Substitutions in a minibinder against a Periweissella transcriptional repressor

The target is a transcriptional repressor from Periweissella, with the sequence: MTTQNNEILNEALDFLRQEGLRITQQRTVILKYLIEKRNHPTAEMIFTDIKSECDGMSLATVYNTLELFVKNKLVIEIAAPDEKQHFDYFAHPHYHVICTNCGKIEDVFDYSFTAIETDAAKKTGYQISHSLMEVYGLCPDCQKLLNQAAPLH

The starting design is a minibinder of 91 residues: NMDDDAYRFYHQIKAKWKARKQRVFSLLAYMKRNGANEKALKLYKINKRKYLKIAPIYEAALKYFEEYRKTGSRKIYEILKELYEKAERAR

A model of the two together, with the target as the first chain:
């Protein structure tokens, strides 16, 4: 685990502690996997890859942990056309672009949510904590398939 | 084990439902933005049918999974298993 990834992990663990959540070995292993791999895994992929690292790991525990992380905005669920749920660690600043036809997921880094957060705070009076963004469309290959179809009358 | 399988059944049904819902929405948005064409309309009709097949299965699975979490009932596990098998056949 790189120095940067270890710092990210420690910050995420501190956030969970501040939210009153117990830090378990199982939760730590799952969170570390998401930070290190960045491969948009399914829960089954996570379970398969980590079950030997932590005694007593169950698929139920992986799902419950992911649900907890999503509720606390540490992890994002990504719906893909393969009809499987993919998960990604919520690392600021970035967002996802998802092809609705083939399921390709692209990360877009170095994007600032400042403008939309400033506007939201101004209009609502909320103290803004963070933003999530997922953008859906067609990748270049799928555009060829769909945009070149004959128009209807 | 029974718990792992119950979680697998529910979450895979949920994933199918969410993906099919998003696909239908995305095709409608595409046609609104770009105008309908023959392939887009065909894909919309196919995916809408797939969504309509999975939606009631997901609604049932959600209800029974919440009860399973409370009780650990083998009877409810068997219902989730049946819903999962039905979802796998809903093409």
């Amino acid at each position: 685990m790189t120095t940067q990834n270890n710092e990210i992990l420690n910050e995420a663990l501190d956030f969970l502690r501040q939210e009153g959540l117990r830090i378990t070995q199982q939760r730590t292993v799952i969170l570390k996997y998401l930070i290190e791999k960045r491969n948009h895994p399914t829960a089954e992929m996570i379970f398969t890859d980590i079950k030997s690292e932590c005694d007593g790991m169950s698929l139920a525990t992986v799902y419950n942990t992911l649900e907890l992380f999503v509720k606390n905005k540490l992890v994002i669920e990504i719906a893909a056309p393969d009809e499987k749920q993919h998960f990604d660690y919520f690392a600021h600043p970035h967002y996802h672009v998802i092809c609705t036809n083939c399921g390709k997921i692209e990360d877009v880094f170095d994007y600032s949510f400042t403008a939309i957060e400033t506007d939201a705070a101004k209009k609502t009076g909320y103290q803004i904590s963070h933003s999530l963004m997922e953008v859906y469309g067609l990748c270049p290959d799928c555009q060829k398939l769909l945009n070149q179809a004959a128009p209807l009358h | 084990n029974m718990d792992d399988d119950a979680y697998r059944f529910y979450h895979q049904i949920k994933a199918k439902w969410k993906a099919r819902k998003q696909r239908v929405f995305s095709l409608l948005a595409y046609m609104k933005r770009n105008g309908a064409n023959e392939k887009a309309l065909k894909l919309y009709k196919i995916n809408k049918r797939k969504y309509l097949k999975i939606a009631p299965i997901y609604e049932a699975a959600l209800k029974y999974f919440e009860e399973y979490r409370k009780t650990g009932s083998r009877k409810i596990y068997e219902i989730l298993k049946e819903l999962y098998e039905k979802a796998e056949r809903a093409r």

All structures described here are predicted, and every statement of better or worse binding rests on scoring their interfaces, with nothing measured.

The first round combines A19M and L27G in the binder's first helix, and predicted binding is essentially unchanged. Ala19 rests against Glu83 in a target loop, whereas the longer methionine also reaches the target's Ala79, Ala80 and Pro81. Leu27 only grazes target Leu146, and glycine gives up that contact. Elsewhere, binder Arg23 gains a salt bridge to Glu83 and binder Tyr30 loses its packing against Leu146. The substitutions may each be neutral or may offset one another, and the starting design remains the parent sequence.

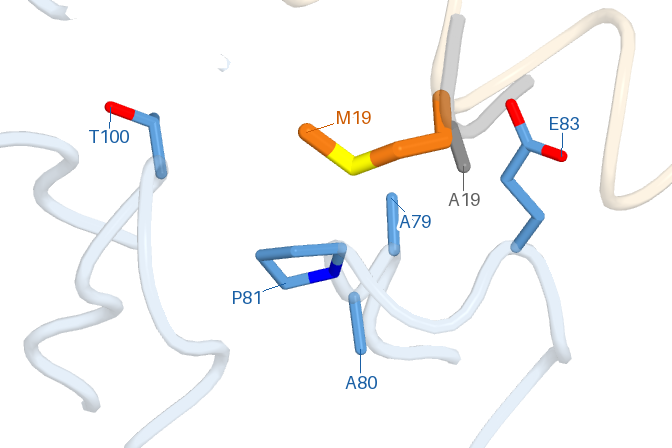
A19M beside target Ala79, Ala80, Pro81 and Glu83, with the old side chain in gray, the new one in orange and target residues in blue. Here and below, any dashes link polar atoms that lie close in one sampled model; the text goes by what most predictions agree on, which may be fewer bonds.

S26H, further along the same helix, scores about level with the parent sequence. Ser26 touches target Thr100, and histidine keeps this contact while extending to target Tyr136. Binder Gln22 meanwhile loses Tyr136, so one contact may simply replace another.

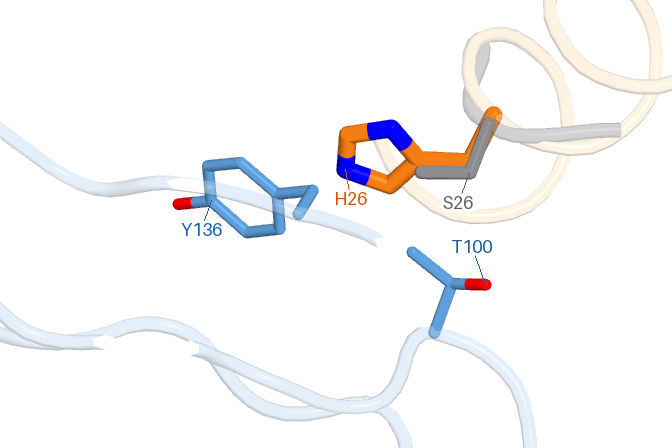
S26H with target Thr100 and Tyr136.

In the third round, R69V in the second helix makes no appreciable difference to the score. Arg69 forms a hydrogen bond with Asn64 and a salt bridge with Glu67, both on a target helix, while valine has no consistent partner. These polar contacts appear to contribute little.

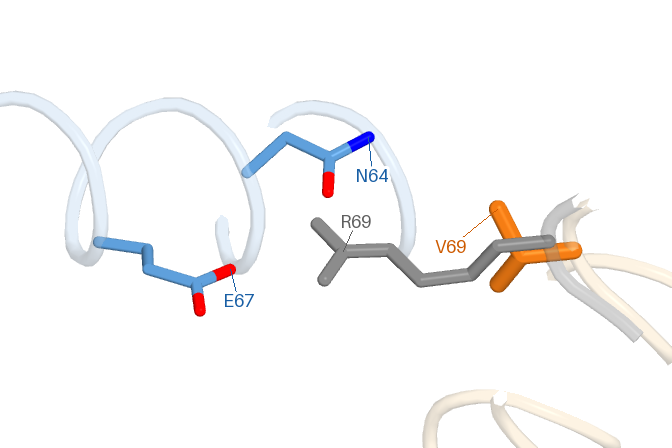
R69V with target Asn64 and Glu67.

Y30I, late in the first helix, is predicted to bind about as well as the parent sequence. Tyr30 lies against the target's Leu138 and Leu146 and hydrogen-bonds to the Leu146 backbone and to Asn147. Isoleucine retains only Leu138, which suggests that the bonds near the target's C-terminus are dispensable.

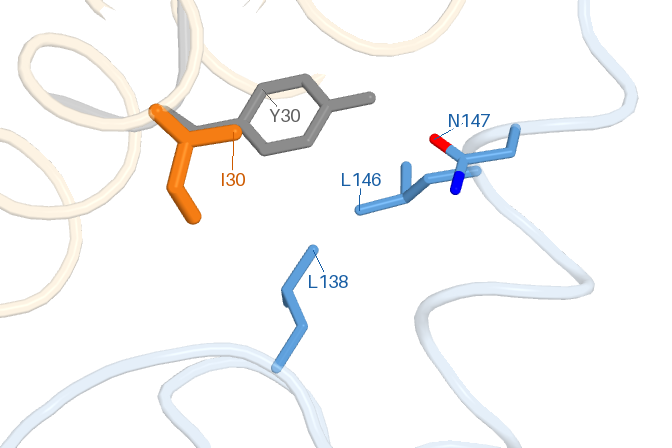
Y30I with target Leu138, Leu146 and Asn147.

With D4A, near the start of the first helix, the design is predicted to bind far worse. Asp4 sits against target Ser58 and Leu59 and hydrogen-bonds to the backbone of Leu59 and Ala60, where a target helix begins. A carboxylate suits such a site, because the first turn of a helix exposes amide groups that lack partners. Alanine cannot accept these bonds, a plausible reason for the loss, although the variant is not placed reliably enough for its contacts to be read.

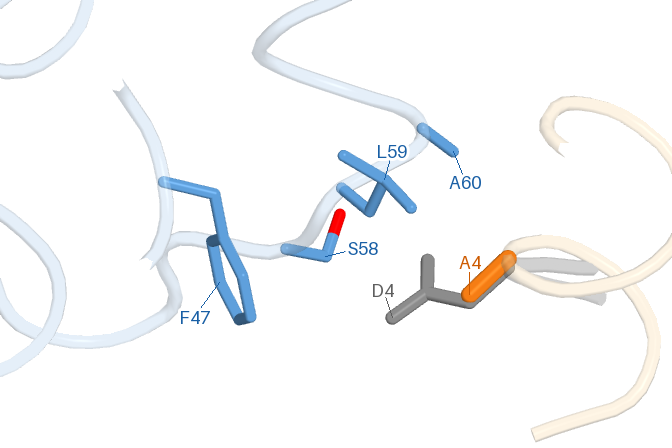
D4A with target Phe47, Ser58, Leu59 and Ala60.

The sixth round tests R69K, and the score hardly moves. Lysine preserves the positive charge but maintains neither of the arginine's links to target Asn64 and Glu67. Together with the valine result, this marks binder position 69 as tolerant.

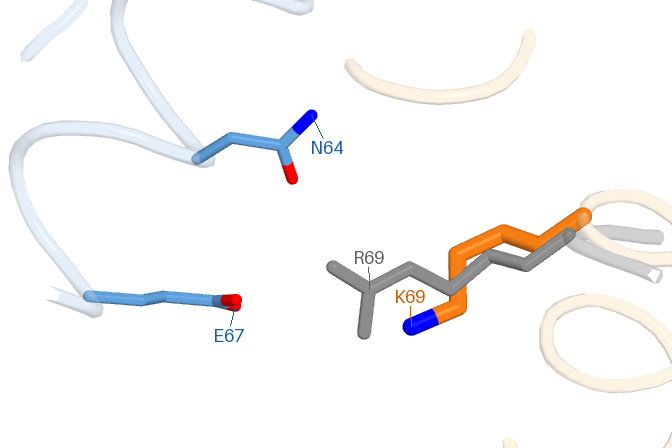
R69K with target Asn64 and Glu67.

R20K, in the first helix, is neither superior nor inferior by the score. Lysine keeps the salt bridge to target Glu83 without the arginine's additional packing, while binder Ala15 and Ala19 pick up contacts with target Glu83 and Pro81, respectively. Either cation seems adequate beside this acidic loop residue.

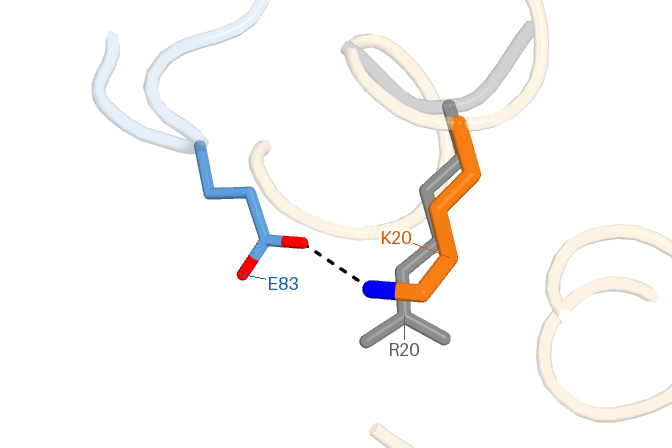
R20K with target Glu83.

The eighth round introduces D4V, which is far inferior by the score. Valine is closer to aspartate in size than alanine is, but its side chain is equally unable to bond to the backbone of target Leu59 and Ala60. The model again yields no dependable binding arrangement, and the likely lesson is that bulk cannot stand in for the carboxylate.

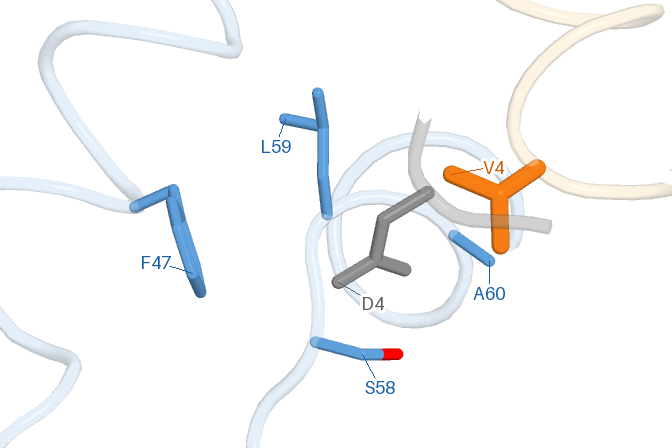
D4V with target Phe47, Ser58, Leu59 and Ala60.

One helical turn away, Y7T is predicted to bind worse. Tyr7 spreads across Ala60, Tyr63 and Asn64 of the target helix and hydrogen-bonds to Asn64. Threonine also carries a hydroxyl but is probably too short to cover that surface; its own contacts are unknown because the placement of the variant is uncertain. The starting design is still the parent sequence.

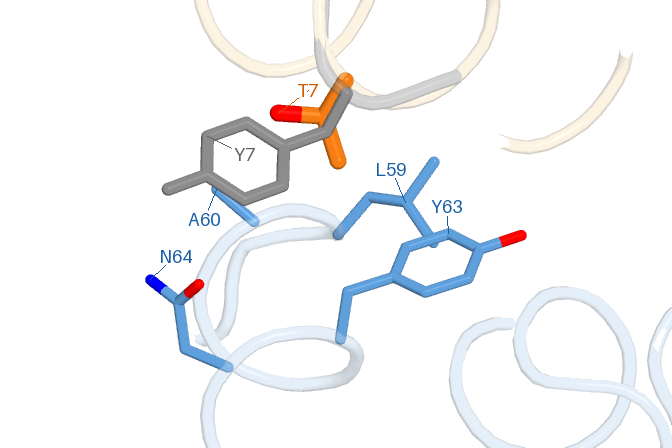
Y7T with target Leu59, Ala60, Tyr63 and Asn64.

In the tenth round, K18M in the middle of the first helix is predicted to bind better. Lys18 forms a salt bridge with Glu77 on a target strand and touches the nearby Ala79. Methionine lies against both, and binder Lys14 takes over the salt bridge. The gain may come from adding a flexible nonpolar side chain while leaving Glu77 with a charged partner. Further off, binder Asn37 meets target Pro151, and binder Arg8 loses its packing against target Glu44. K18M enters the parent sequence.

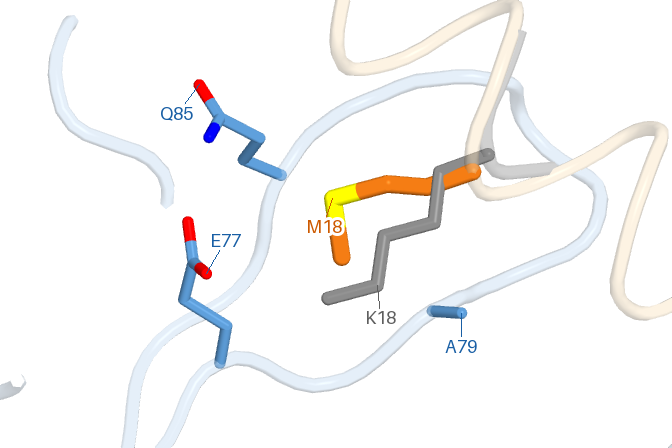
K18M with target Glu77, Ala79 and Gln85.

On this background, A15T is inferior by the score. Ala15 faces Lys84 and Gln85 of the target loop, and threonine touches Glu83 as well. However, the hydrogen bond from binder His11 to Gln85, the Lys14 salt bridge to target Glu77 and the Met18 contact with target Ala79 all disappear. New packing by binder Arg8 and Ala19 evidently does not compensate. The branched side chain may hold the loop away from the binder helix.

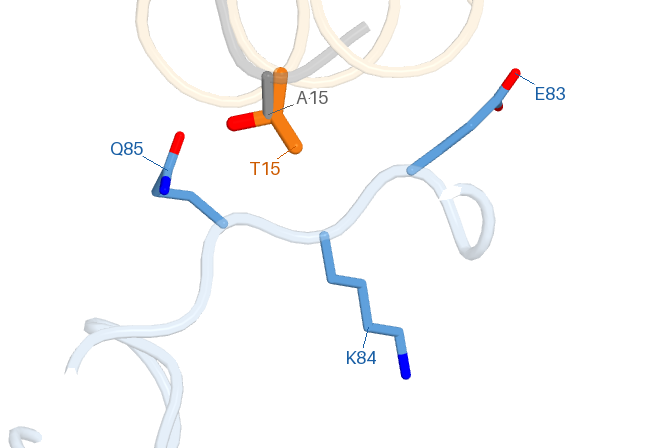
A15T with target Glu83, Lys84 and Gln85.

A15G, at the same position, is predicted to bind far better. Glycine only brushes target residues 83 to 85, where alanine makes firmer contact, but its neighbours gain: binder His11 and Met18 now pack against Gln85, and the backbone of binder Lys16 hydrogen-bonds to that of Glu83. Some packing near the target's C-terminus, by binder Tyr30, Asn37 and Lys39, is lost. The order of glycine above alanine above threonine suggests that removing the side chain lets the loop settle closer to the helix. A15G joins K18M in the parent sequence.

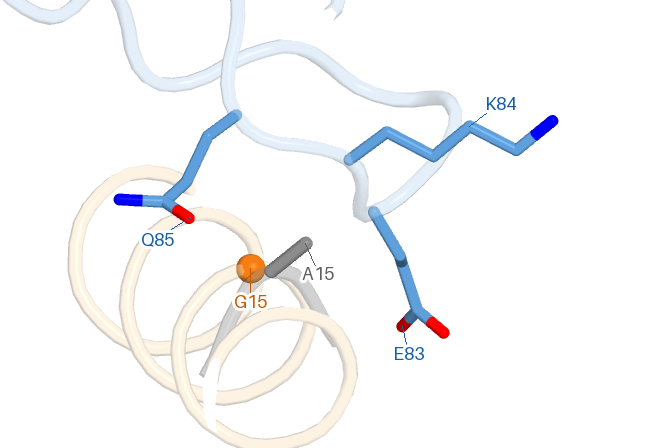
A15G with target Glu83, Lys84 and Gln85.

The thirteenth round makes D4L, and predicted binding is far worse. Leucine still touches target Leu59, but it lacks the aspartate's contact with Ser58 and its bonds to the backbone of Leu59 and Ala60. Binder His11 also loses its packing against target Gln85. As with alanine and valine, a nonpolar side chain appears unable to replace a hydrogen-bond acceptor here.

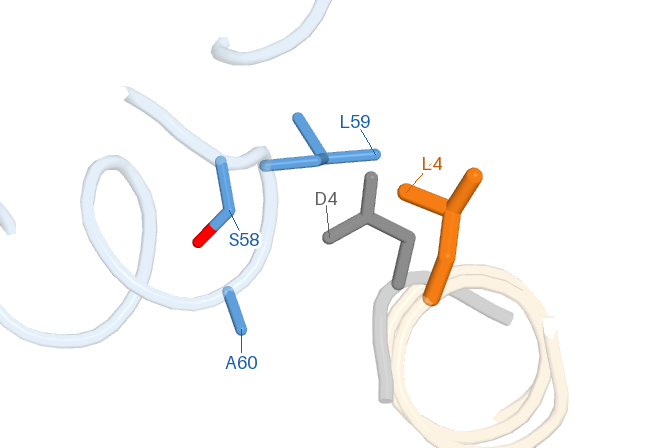
D4L with target Ser58, Leu59 and Ala60.

Made together, H11F and K14I are far inferior to the parent sequence by the score. His11 contacts target Tyr63 and Gln85 and hydrogen-bonds to the latter, whereas phenylalanine keeps only Tyr63. Ile14 gives up the lysine's salt bridge to target Glu77 and scarcely reaches Gln85. Binder Gln22 loses target Ala79, although binder Tyr30 and Glu38 gain contacts near the target's C-terminus. Each substitution removes a polar interaction, so the loss cannot be assigned to either alone.

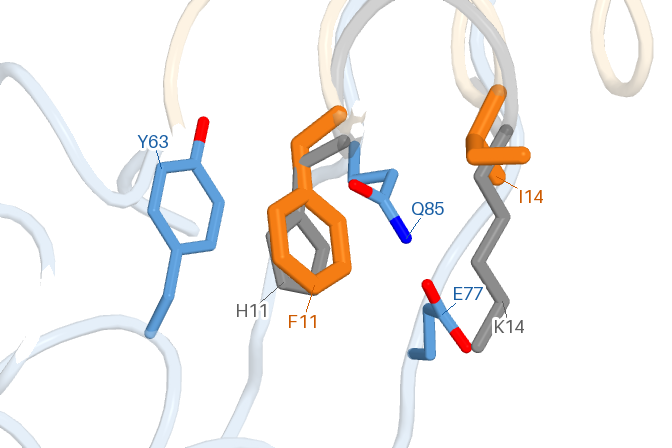
H11F and K14I with target Tyr63, Glu77 and Gln85.

The single substitution H11Y is predicted to bind worse. Tyrosine keeps target Tyr63, adds packing and a hydrogen bond with Glu67, and has a backbone-mediated bond to Gln85, but no longer packs against that residue. Binder Arg20 and Gln22 also lose packing against target Glu83 and Ala79, respectively. The smaller histidine ring may fit better between the target's helix and loop.

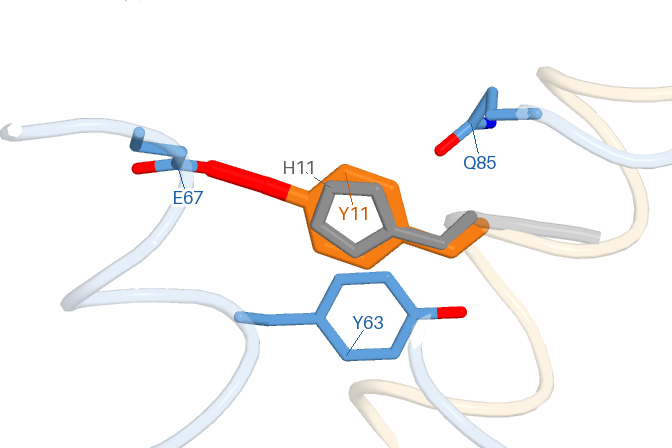
H11Y with target Tyr63, Glu67 and Gln85.

K50R, in the second helix, leaves predicted binding much as it was. Lys50 has no persistent contact with the target, while arginine forms a salt bridge to its Glu83. That glutamate already pairs with binder Lys16 and Arg20, which may be why another cation adds little. The substitution is not retained.

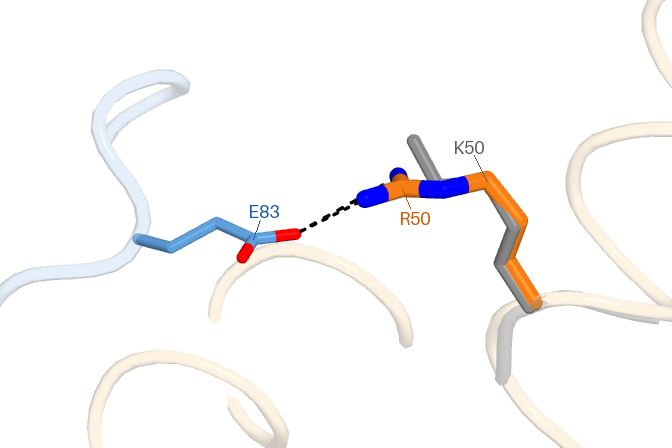
K50R with target Glu83.

The seventeenth round pairs D3T with L43R, and the result is superior by the score. At binder position 3, aspartate and threonine alike only skim target Ala60. In the second helix, Leu43 rests against target Leu152, whereas arginine hydrogen-bonds to Asn101 in a target loop; binder Arg20 loses its packing against target Glu83 but keeps the salt bridge. The new bond may help, as might threonine near the start of the first helix, but no variant separates their effects. Both are carried forward.

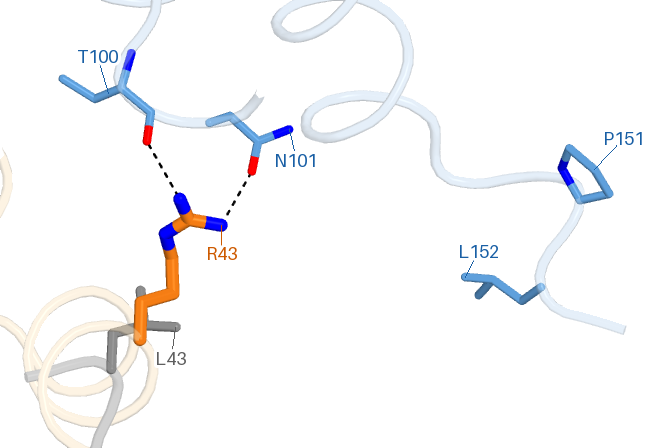
L43R with target Thr100, Asn101, Pro151 and Leu152.

The best design overall carries D3T, A15G, K18M and L43R. Its interface is modelled with confidence, and it is predicted to bind far better than the starting design. Its sequence is: NMTDDAYRFYHQIKGKWMARKQRVFSLLAYMKRNGANEKALKRYKINKRKYLKIAPIYEAALKYFEEYRKTGSRKIYEILKELYEKAERAR

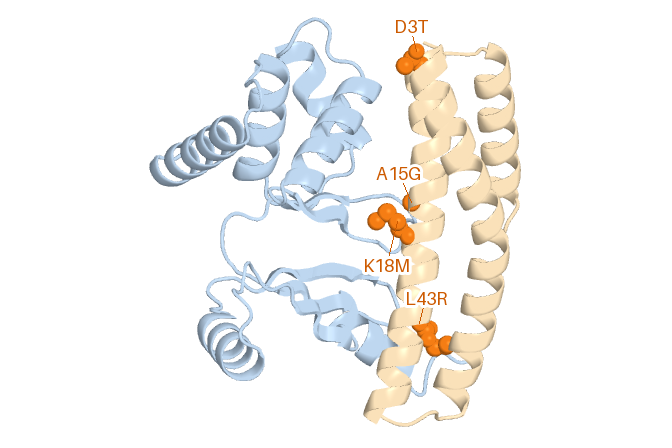
The final complex, with the target in pale blue, the binder in pale orange and side chains that differ from the start as orange spheres.

For this target, the predictions favor an interface carried by the binder's first helix. They call for aspartate at position 4, bonded to the backbone of target Leu59 and Ala60, and a large side chain such as tyrosine at position 7, lying over Tyr63 and Asn64. Histidine is preferred at position 11, between target Tyr63 and Gln85, and glycine at position 15, apparently to leave room for the loop from Glu83 to Gln85. Methionine is favored over lysine at position 18, with binder Lys14 supplying the charge for target Glu77. Binder Thr3 and Arg43 are supported only as a pair.

The predictions disfavor nonpolar residues at binder position 4, threonine at 7, tyrosine at 11, added bulk at 15, and the joint replacement of His11 and Lys14 with hydrophobic residues. The substitutions tried at positions 20, 26, 30, 50 and 69, and at 19 and 27 together, change little, so a contact gained or lost there is a poor guide to predicted binding.